Scientist: The target is an SCP2 domain-containing protein from unclassified Bacillota, possibly just one domain of it. How does a binder cover a site that mixes greasy side chains, charges and exposed backbone without stranding polar groups that water would otherwise satisfy?

The target sequence is: MNKIVLIGSDDHHDLLALLGKLQDNLRTKWEINKLDSNVIEITYFEDSSINLKYLIINIDLHAKFDLSAFEGYKVITVGFNKKASVTVSSVEDEEIVFCIQREIDLSSQKVEPQEFVIKGNFFLRGDILNGIFAFTTMLISKEYSKFEFA

The starting design, a 94-residue minibinder, is: SLGLSPEERRRALAEARRIGRALARNPALLGQFEPNASTPASRAFAERIRGMPIEELDIEVHVTQAGRIFLEVRVVGESRSYLLFLRDGEFRPQ

The predicted pose of the binder on its target:
């Protein structure tokens, strides 16, 4: 059972709704739990030989959290900041460009600095920060085949 | 519980409105902003817009939960917007 914890969304309701819509198109079944007003937890099944734990945190708010509870988690930072591992560089009517600003070590592979051009209205015209959270969740859970160009 | 107190958020929103008005009067102040992500395309966009008159730009000013101010900037007639970040963290209307 793998786990992804999301901390620092601007709008938890919008993020939960976005994750729910995204989940309808996944091969992997997420279980999405609101742990409190500021913390979302996603658990999903994978072969039981590996129990991977990830923390996705808004880099602009990380100093406000006691992260000792997440010791041993692989941390991925997001937000509107040069120091964030994942951000957005540009948007257009049916396209959003996510930017990996530094290497991310996902146990099975490394994600190099690059841009992901994502088409469709799924991430558009909502809260862009929540889009970054959702995209990063898909990246971690290896649903990135959804990012192939149509 | 996260981000800004109600008072801090009110001040940030007031500052965002002030920035929007200042940019409308003097688009040269866009020089205080830089691309949110440093990619060739975003850097080229930032250079492209430096000399443009305000009526050729659509600018939205946003405040994050942490109180940071950024711009969503688009050239009128185009569909792509770029995110520009306040370089110093303090806007100078002069």
């Amino acid at each position: 059972m793998n786990k992804i914890v999301l901390i620092g969304s601007d709008d938890h309701h919008d993020l939960l709704a976005l994750l729910g819509k995204l989940q309808d198109n996944l091969r992997t079944k997420w279980e999405i739990n609101k742990l409190d007003s500021n913390v979302i937890e996603i658990t999903y099944f994978e072969d039981s030989s590996i129990n991977l734990k990830y923390l996705i945190i808004n880099i602009d708010l990380h100093a406000k959290f006691d992260l000792s509870a997440f010791e041993g988690y692989k941390v991925i930072t997001v937000g509107f900041n040069k120091k964030a591992s994942v951000t957005v560089s540009s948007v257009e009517d049916e396209e959003i460009v996510f930017c990996i600003q530094r290497e991310i070590d996902l146990s099975s592979q490394k994600v190099e600095p690059q841009e992901f051009v994502i088409k469709g209205n799924f991430f558009l015209r909502g809260d862009i920060l929540n889009g970054i959270f959702a995209f990063t969740t898909m990246l971690i859970s290896k649903e990135y085949s959804k990012f192939e160009f149509a | 519980s996260l981000g800004l107190s109600p008072e801090e958020r009110r001040r940030a929103l007031a500052e965002a409105r002030r920035i929007g008005r200042a940019l409308a009067r003097n688009p040269a102040l866009l020089g205080q902003f830089e691309p949110n992500a440093s990619t060739p395309a975003s850097r080229a966009f930032a250079e492209r817009i430096r000399g443009m008159p305000i009526e050729e730009l659509d600018i939205e000013v946003h405040v994050t939960q942490a109180g940071r101010i950024f711009l969503e900037v688009r050239v009128v007639g185009e569909s792509r917007s770029y995110l520009l970040f306040l370089r110093d963290g303090e806007f100078r209307p002069q």

Colleague: It has to match each patch in shape and chemistry. Every structure and outcome we discuss is computed, with no laboratory measurement behind it.

Scientist: The first variant combines S1Q and Y82S. Binder Ser1 has no steady contact, while Tyr82, on a strand, rests against target Ser90. Is the pair likely to strengthen binding?

Colleague: No, it probably weakens it greatly, and no reliable bound arrangement emerges. Losing the aromatic ring is a plausible cause, but the two mutations arrive together.

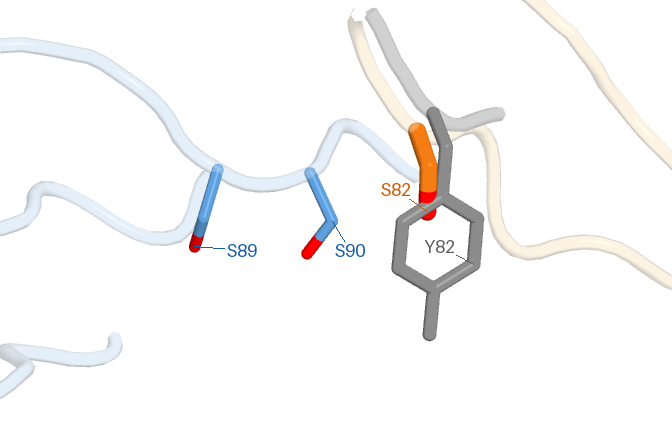
Y82S beside target Ser89 and Ser90, with the old side chain gray, the new one orange and target residues blue. Throughout, dashed lines are the polar contacts of just the one model drawn; the discussion ignores those that don't recur across predictions.

Scientist: Binder Gln65 sits in a loop against target Asp10 and Leu61. Tighter or looser binding after Q65H?

Colleague: Neither, really, in the prediction. Histidine keeps target Asp10 but leaves Leu61, and the backbone hydrogen bond from binder Gly3 to target Lys64 disappears. Those contacts seem to matter little.

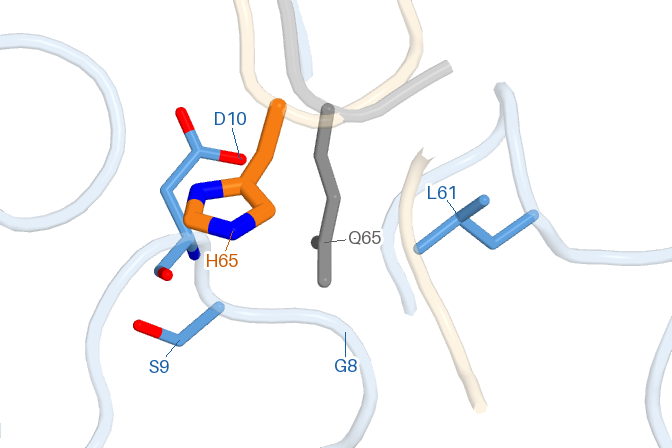
Q65H with target Gly8, Ser9, Asp10 and Leu61.

Scientist: Binder loop residue Asn36 touches target Phe80 and hydrogen-bonds to Thr87 and the backbone of Asn81 and Val88. Binder Glu72, on a strand, grazes target Val91 and Ile128. Do N36E and E72D together reduce the hold?

Colleague: Yes, the predicted hold is greatly reduced. Glu36 lies against target Phe80 and Asn81 and bonds to the Asn81 and Lys82 backbone, abandoning Thr87 and Val88. Binder Asp72 has no lasting contact. Partly burying a charge at 36 may be costly, though either mutation could be responsible.

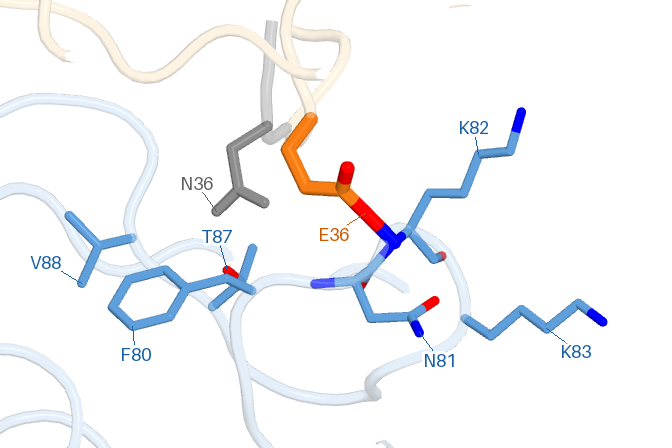
N36E among target Phe80, Asn81, Lys82, Thr87 and Val88.

Scientist: Gain, loss or no change from N36Y, which replaces that same hydrogen-bonding amide with a ring?

Colleague: No change is predicted. Tyrosine contacts target Phe80 and Asn81 and bonds to the Phe80 backbone, while binder Phe85 shifts from target Phe80 to Lys82. The asparagine's bonds appear replaceable.

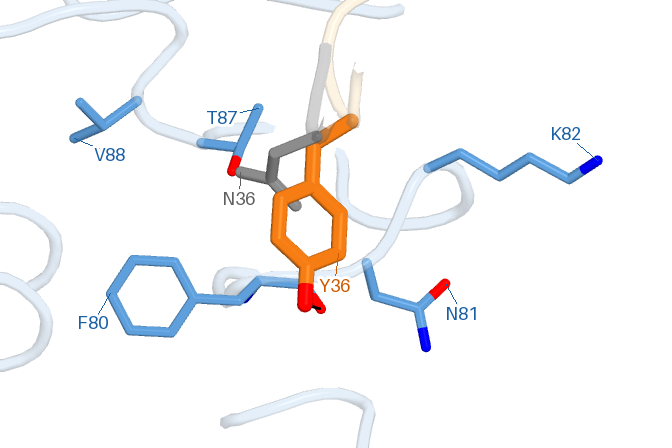
N36Y with target Phe80, Asn81, Thr87 and Val88.

Scientist: Next, N36V comes with A37S. Binder Ala37, next to Asn36 in the loop, nestles against target Ser89 and Cys99. Is the combination harmful or helpful?

Colleague: Neither, apparently, as modelled. Val36 touches target Thr87, and Ser37 keeps Cys99 but loses Ser89. Both mutations could be neutral, or they could cancel.

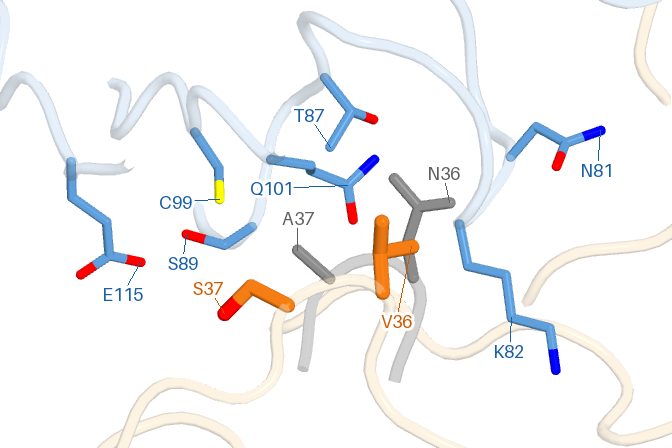
N36V and A37S near target Thr87, Ser89 and Cys99.

Scientist: Binder Gly3, in the opening loop, bonds through its backbone to target Lys64, and Tyr82 covers target Ser90. Are G3R and Y82R likely to strengthen binding?

Colleague: No, they probably weaken it severely, leaving no trustworthy placement of the binder. Tyr82 is again replaced, which raises suspicion, but exchanging flexible glycine for arginine could also hurt.

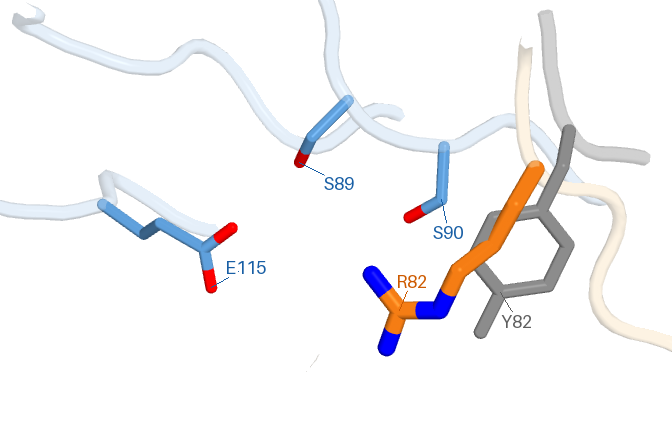
Y82R near target Ser89, Ser90 and Glu115.

Scientist: Binder Leu2, in that opening loop, leans on target Asn38 and Phe65. Tighter or looser after L2M?

Colleague: Predicted binding is about the same. Flexible methionine also reaches target Ile7 and Leu61, while the binder's Gly3 bond goes. Touching more residues need not improve a design.

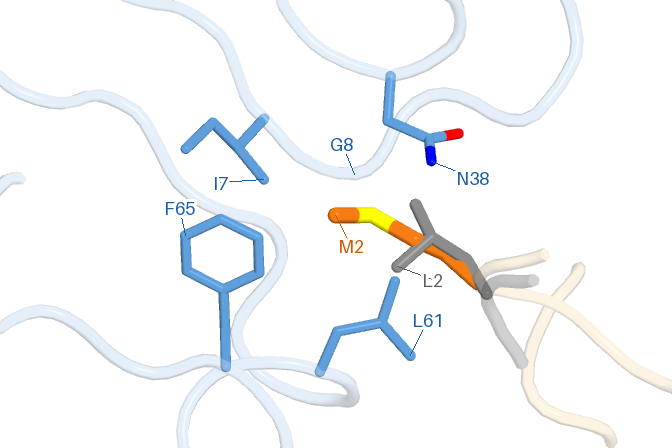
L2M with target Ile7, Asn38, Leu61 and Phe65.

Scientist: Does N36V alone, giving up the asparagine's bonds to target Asn81, Thr87 and Val88, reduce the hold?

Colleague: No, the predicted hold becomes firmer, and this variant is now the current lead. Valine fits against target Phe80, Asn81 and Thr87, although the binder's Gly3 bond is lost. A compact nonpolar group may fill this spot at less cost in shedding water than an amide. The result also suggests that A37S cancels the benefit in the earlier pair.

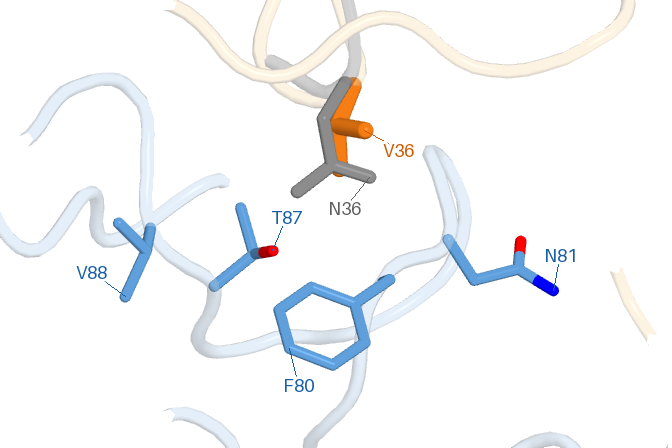
N36V with target Phe80, Asn81, Thr87 and Val88.

Scientist: In the current lead, binder Gln65 touches target Asp10. Gain, loss or no change from Q65N?

Colleague: A predicted gain, so Asn65 joins Val36 in the current lead. It keeps target Asp10 and adds hydrogen bonds to Asn58 and the Gly8 backbone. Binder Thr64 and Ala66 also settle against target Phe80 and Leu61, respectively. Shortening the side chain by one carbon probably positions the amide better.

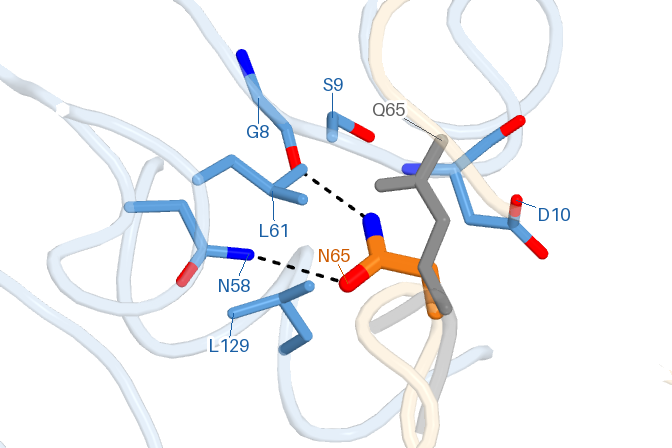
Q65N with target Gly8, Ser9, Asp10 and Asn58.

Scientist: Binder Leu2 now contacts target Asn38, Lys64 and Phe65, and Asn65 has those bonds to target Gly8 and Asn58. Are L2I and N65Y together harmful or helpful?

Colleague: Harmful, the predictions suggest. Ile2 touches only target Leu61. Tyr65 lies against target Ser9, Asp10 and Leu61 without the amide's hydrogen bonds. Losing those could explain the decline, but so could the altered fit at position 2.

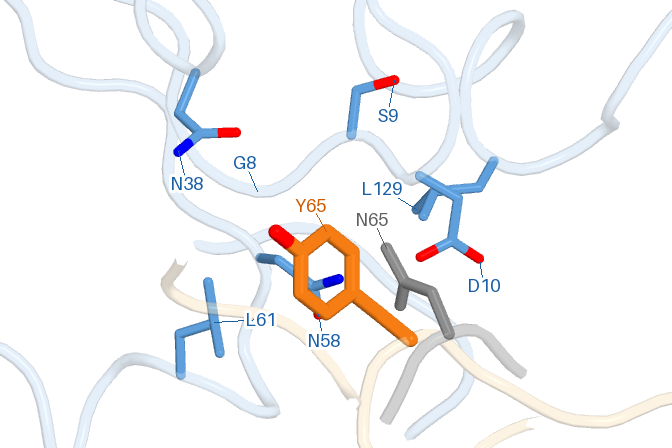
N65Y near target Gly8, Ser9, Asp10, Asn58 and Leu61.

Scientist: Binder Glu34, on a strand, forms a salt bridge with target Lys82. Is E34A likely to strengthen binding?

Colleague: No, it is probably neutral. Alanine makes no persistent contact, while binder Arg68 picks up a bond to the target Phe80 backbone. Salt bridges near water often contribute little, which may apply here.

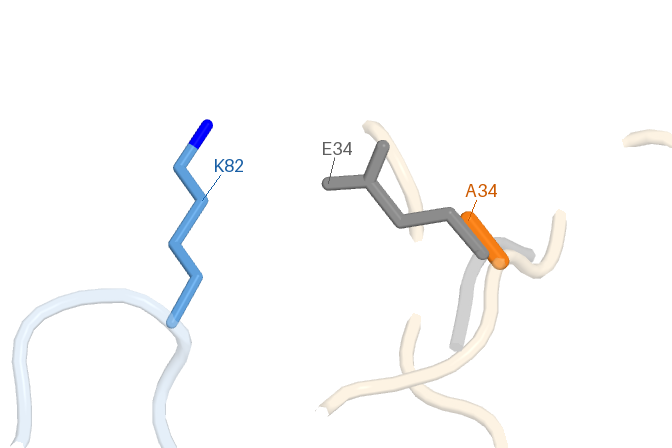
E34A beside target Lys82.

Scientist: Tighter or looser if E34I replaces that bridging glutamate with something greasier?

Colleague: Neither, by prediction. Isoleucine finds no steady partner, the binder's Arg68 bond appears again, and its Phe85 reaches target Asn81. The bridge looks dispensable, and the current lead keeps Glu34.

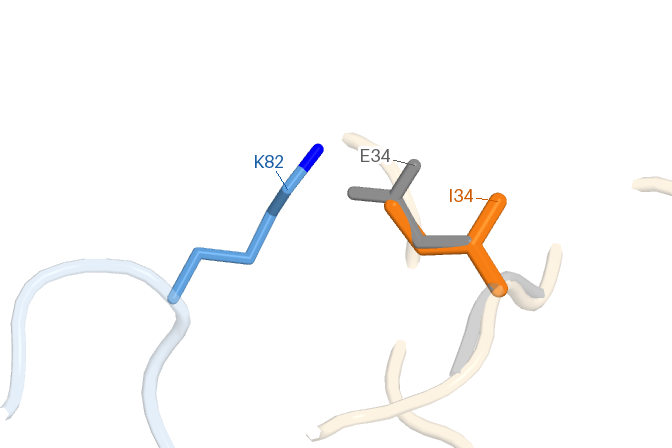
E34I beside target Lys82.

Scientist: Binder Phe70, on a strand, meets target Phe80, and binder Asp88 is in a loop with no regular contact. Do F70Y and D88E reduce the hold?

Colleague: No, the modelled hold is unaffected. Tyr70 still meets target Phe80, and Glu88 stays clear of the target. Both are conservative, and keeping the ring presumably preserves the packing.

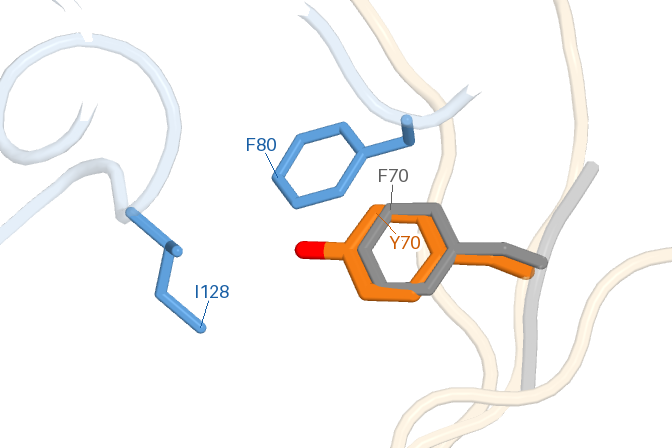
F70Y with target Phe80 and Ile128.

Scientist: Gain, loss or no change from N65I, replacing the amide that bonds to target Gly8 and Asn58?

Colleague: A predicted loss. Isoleucine touches target Asp10 and Leu61, but its side chain cannot hydrogen-bond, and binder Thr64 leaves target Phe80. Since glutamine, histidine and tyrosine don't make asparagine's bonds either, this spot seems to want a precisely placed short amide.

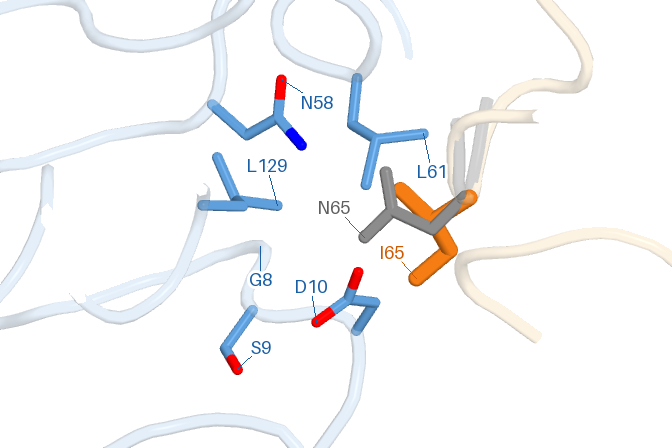
N65I with target Gly8, Asp10, Asn58 and Leu61.

Scientist: Binder Val36 sits against target Phe80 and Thr87, and Ala37 against target Ser89 and Cys99. Are V36Y and A37D harmful or helpful?

Colleague: Apparently harmful to predicted binding. Tyr36 leaves target Phe80 for Lys82, Ser89 and Gln101, bonding to Thr87 and the Val88 backbone. Asp37 loses alanine's contacts. Tyrosine only matches asparagine earlier, whereas valine beats it, and a charge may fit poorly at 37, so both could contribute.

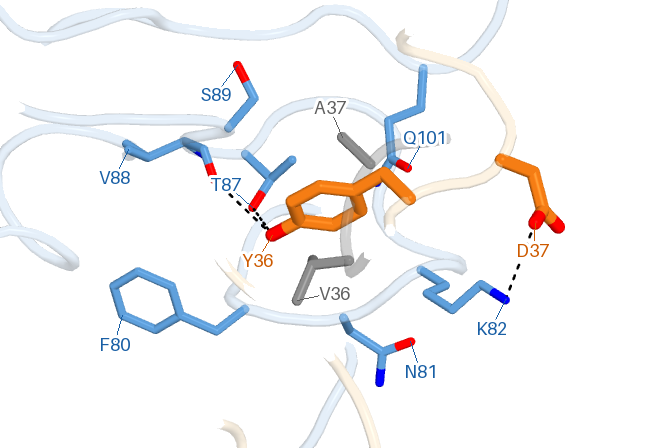
V36Y and A37D, with the old binder laid onto the new pose, near target Phe80, Lys82, Thr87, Val88, Ser89 and Gln101.

Scientist: Binder Phe85, on a strand, contacts target Phe80, while binder loop residue Glu90 has no stable partner on the target. Are F85L and E90R likely to strengthen binding?

Colleague: Yes, likely, and both enter the current lead. Leu85 touches target Phe80 and Asn81, binder Arg68 bonds to the target Phe80 backbone, and binder Glu34 rests on target Lys82. Arg90 makes no steady contact. Leucine may fit more snugly, or the charge reversal may favor this acidic site from a distance. Neither can take the credit alone.

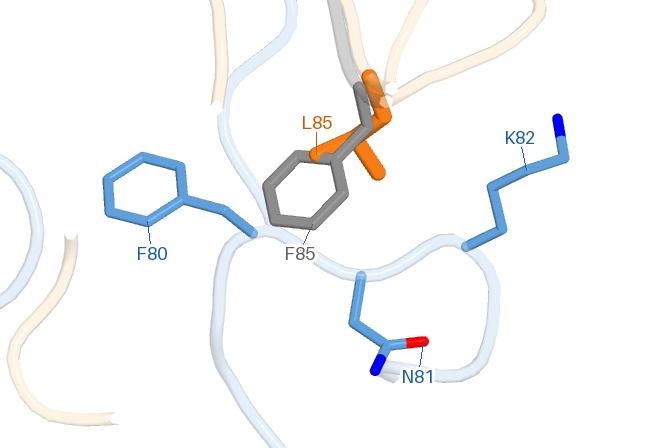
F85L with target Phe80, Asn81 and Lys82.

Scientist: Binder Tyr82 still lies over target Ser90. Tighter or looser after Y82Q?

Colleague: Looser, in the prediction. Glutamine only brushes target Ser89 and Ser90. This isolates position 82 and fits the earlier serine and arginine variants: the ring probably supplies a broad packing surface, or steadies the binder strand that pairs with the target.

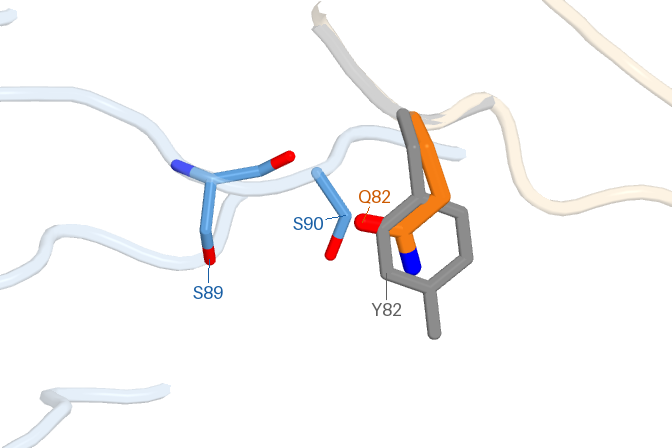
Y82Q with target Ser89 and Ser90.

Scientist: Which design comes out best overall?

Colleague: The one carrying N36V, Q65N, F85L and E90R. Its predicted binding is far better than the starting design's, and its interface is modelled with confidence.

Its sequence is: SLGLSPEERRRALAEARRIGRALARNPALLGQFEPVASTPASRAFAERIRGMPIEELDIEVHVTNAGRIFLEVRVVGESRSYLLLLRDGRFRPQ

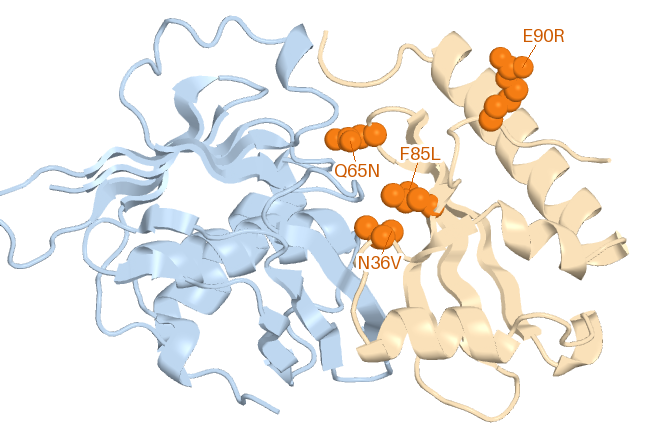
The whole final complex, with the target pale blue, the binder pale orange and side chains that differ from the start as orange spheres.

Scientist: So what does this target want from a binder?

Colleague: The predictions favor a strand paired with the target's own, with binder Ser81 and Leu83 bonding backbone to backbone with target Val91 and Ser89, and Tyr82 lying over target Ser90. Target Phe80 is surrounded by binder Val36, Thr64, Phe70, Leu83 and Leu85, mostly nonpolar side chains. Binder Arg68 pairs with target Asp60, and Arg80 with target Glu92 and Glu95, though no variant tests those bridges.

The clearest predicted preferences are compact, nonpolar valine at binder position 36, asparagine at 65 to bond with target Asn58 and the backbone near Gly8, and tyrosine retained at 82. Alanine looks safest at 37, while 34 is tolerant, and methionine at 2 or tyrosine at 70 appears acceptable. The predictions argue against losing the ring at 82, trading the amide at 65 for greasy bulk and, less certainly because those mutations come in pairs, placing acidic side chains at 36 or 37.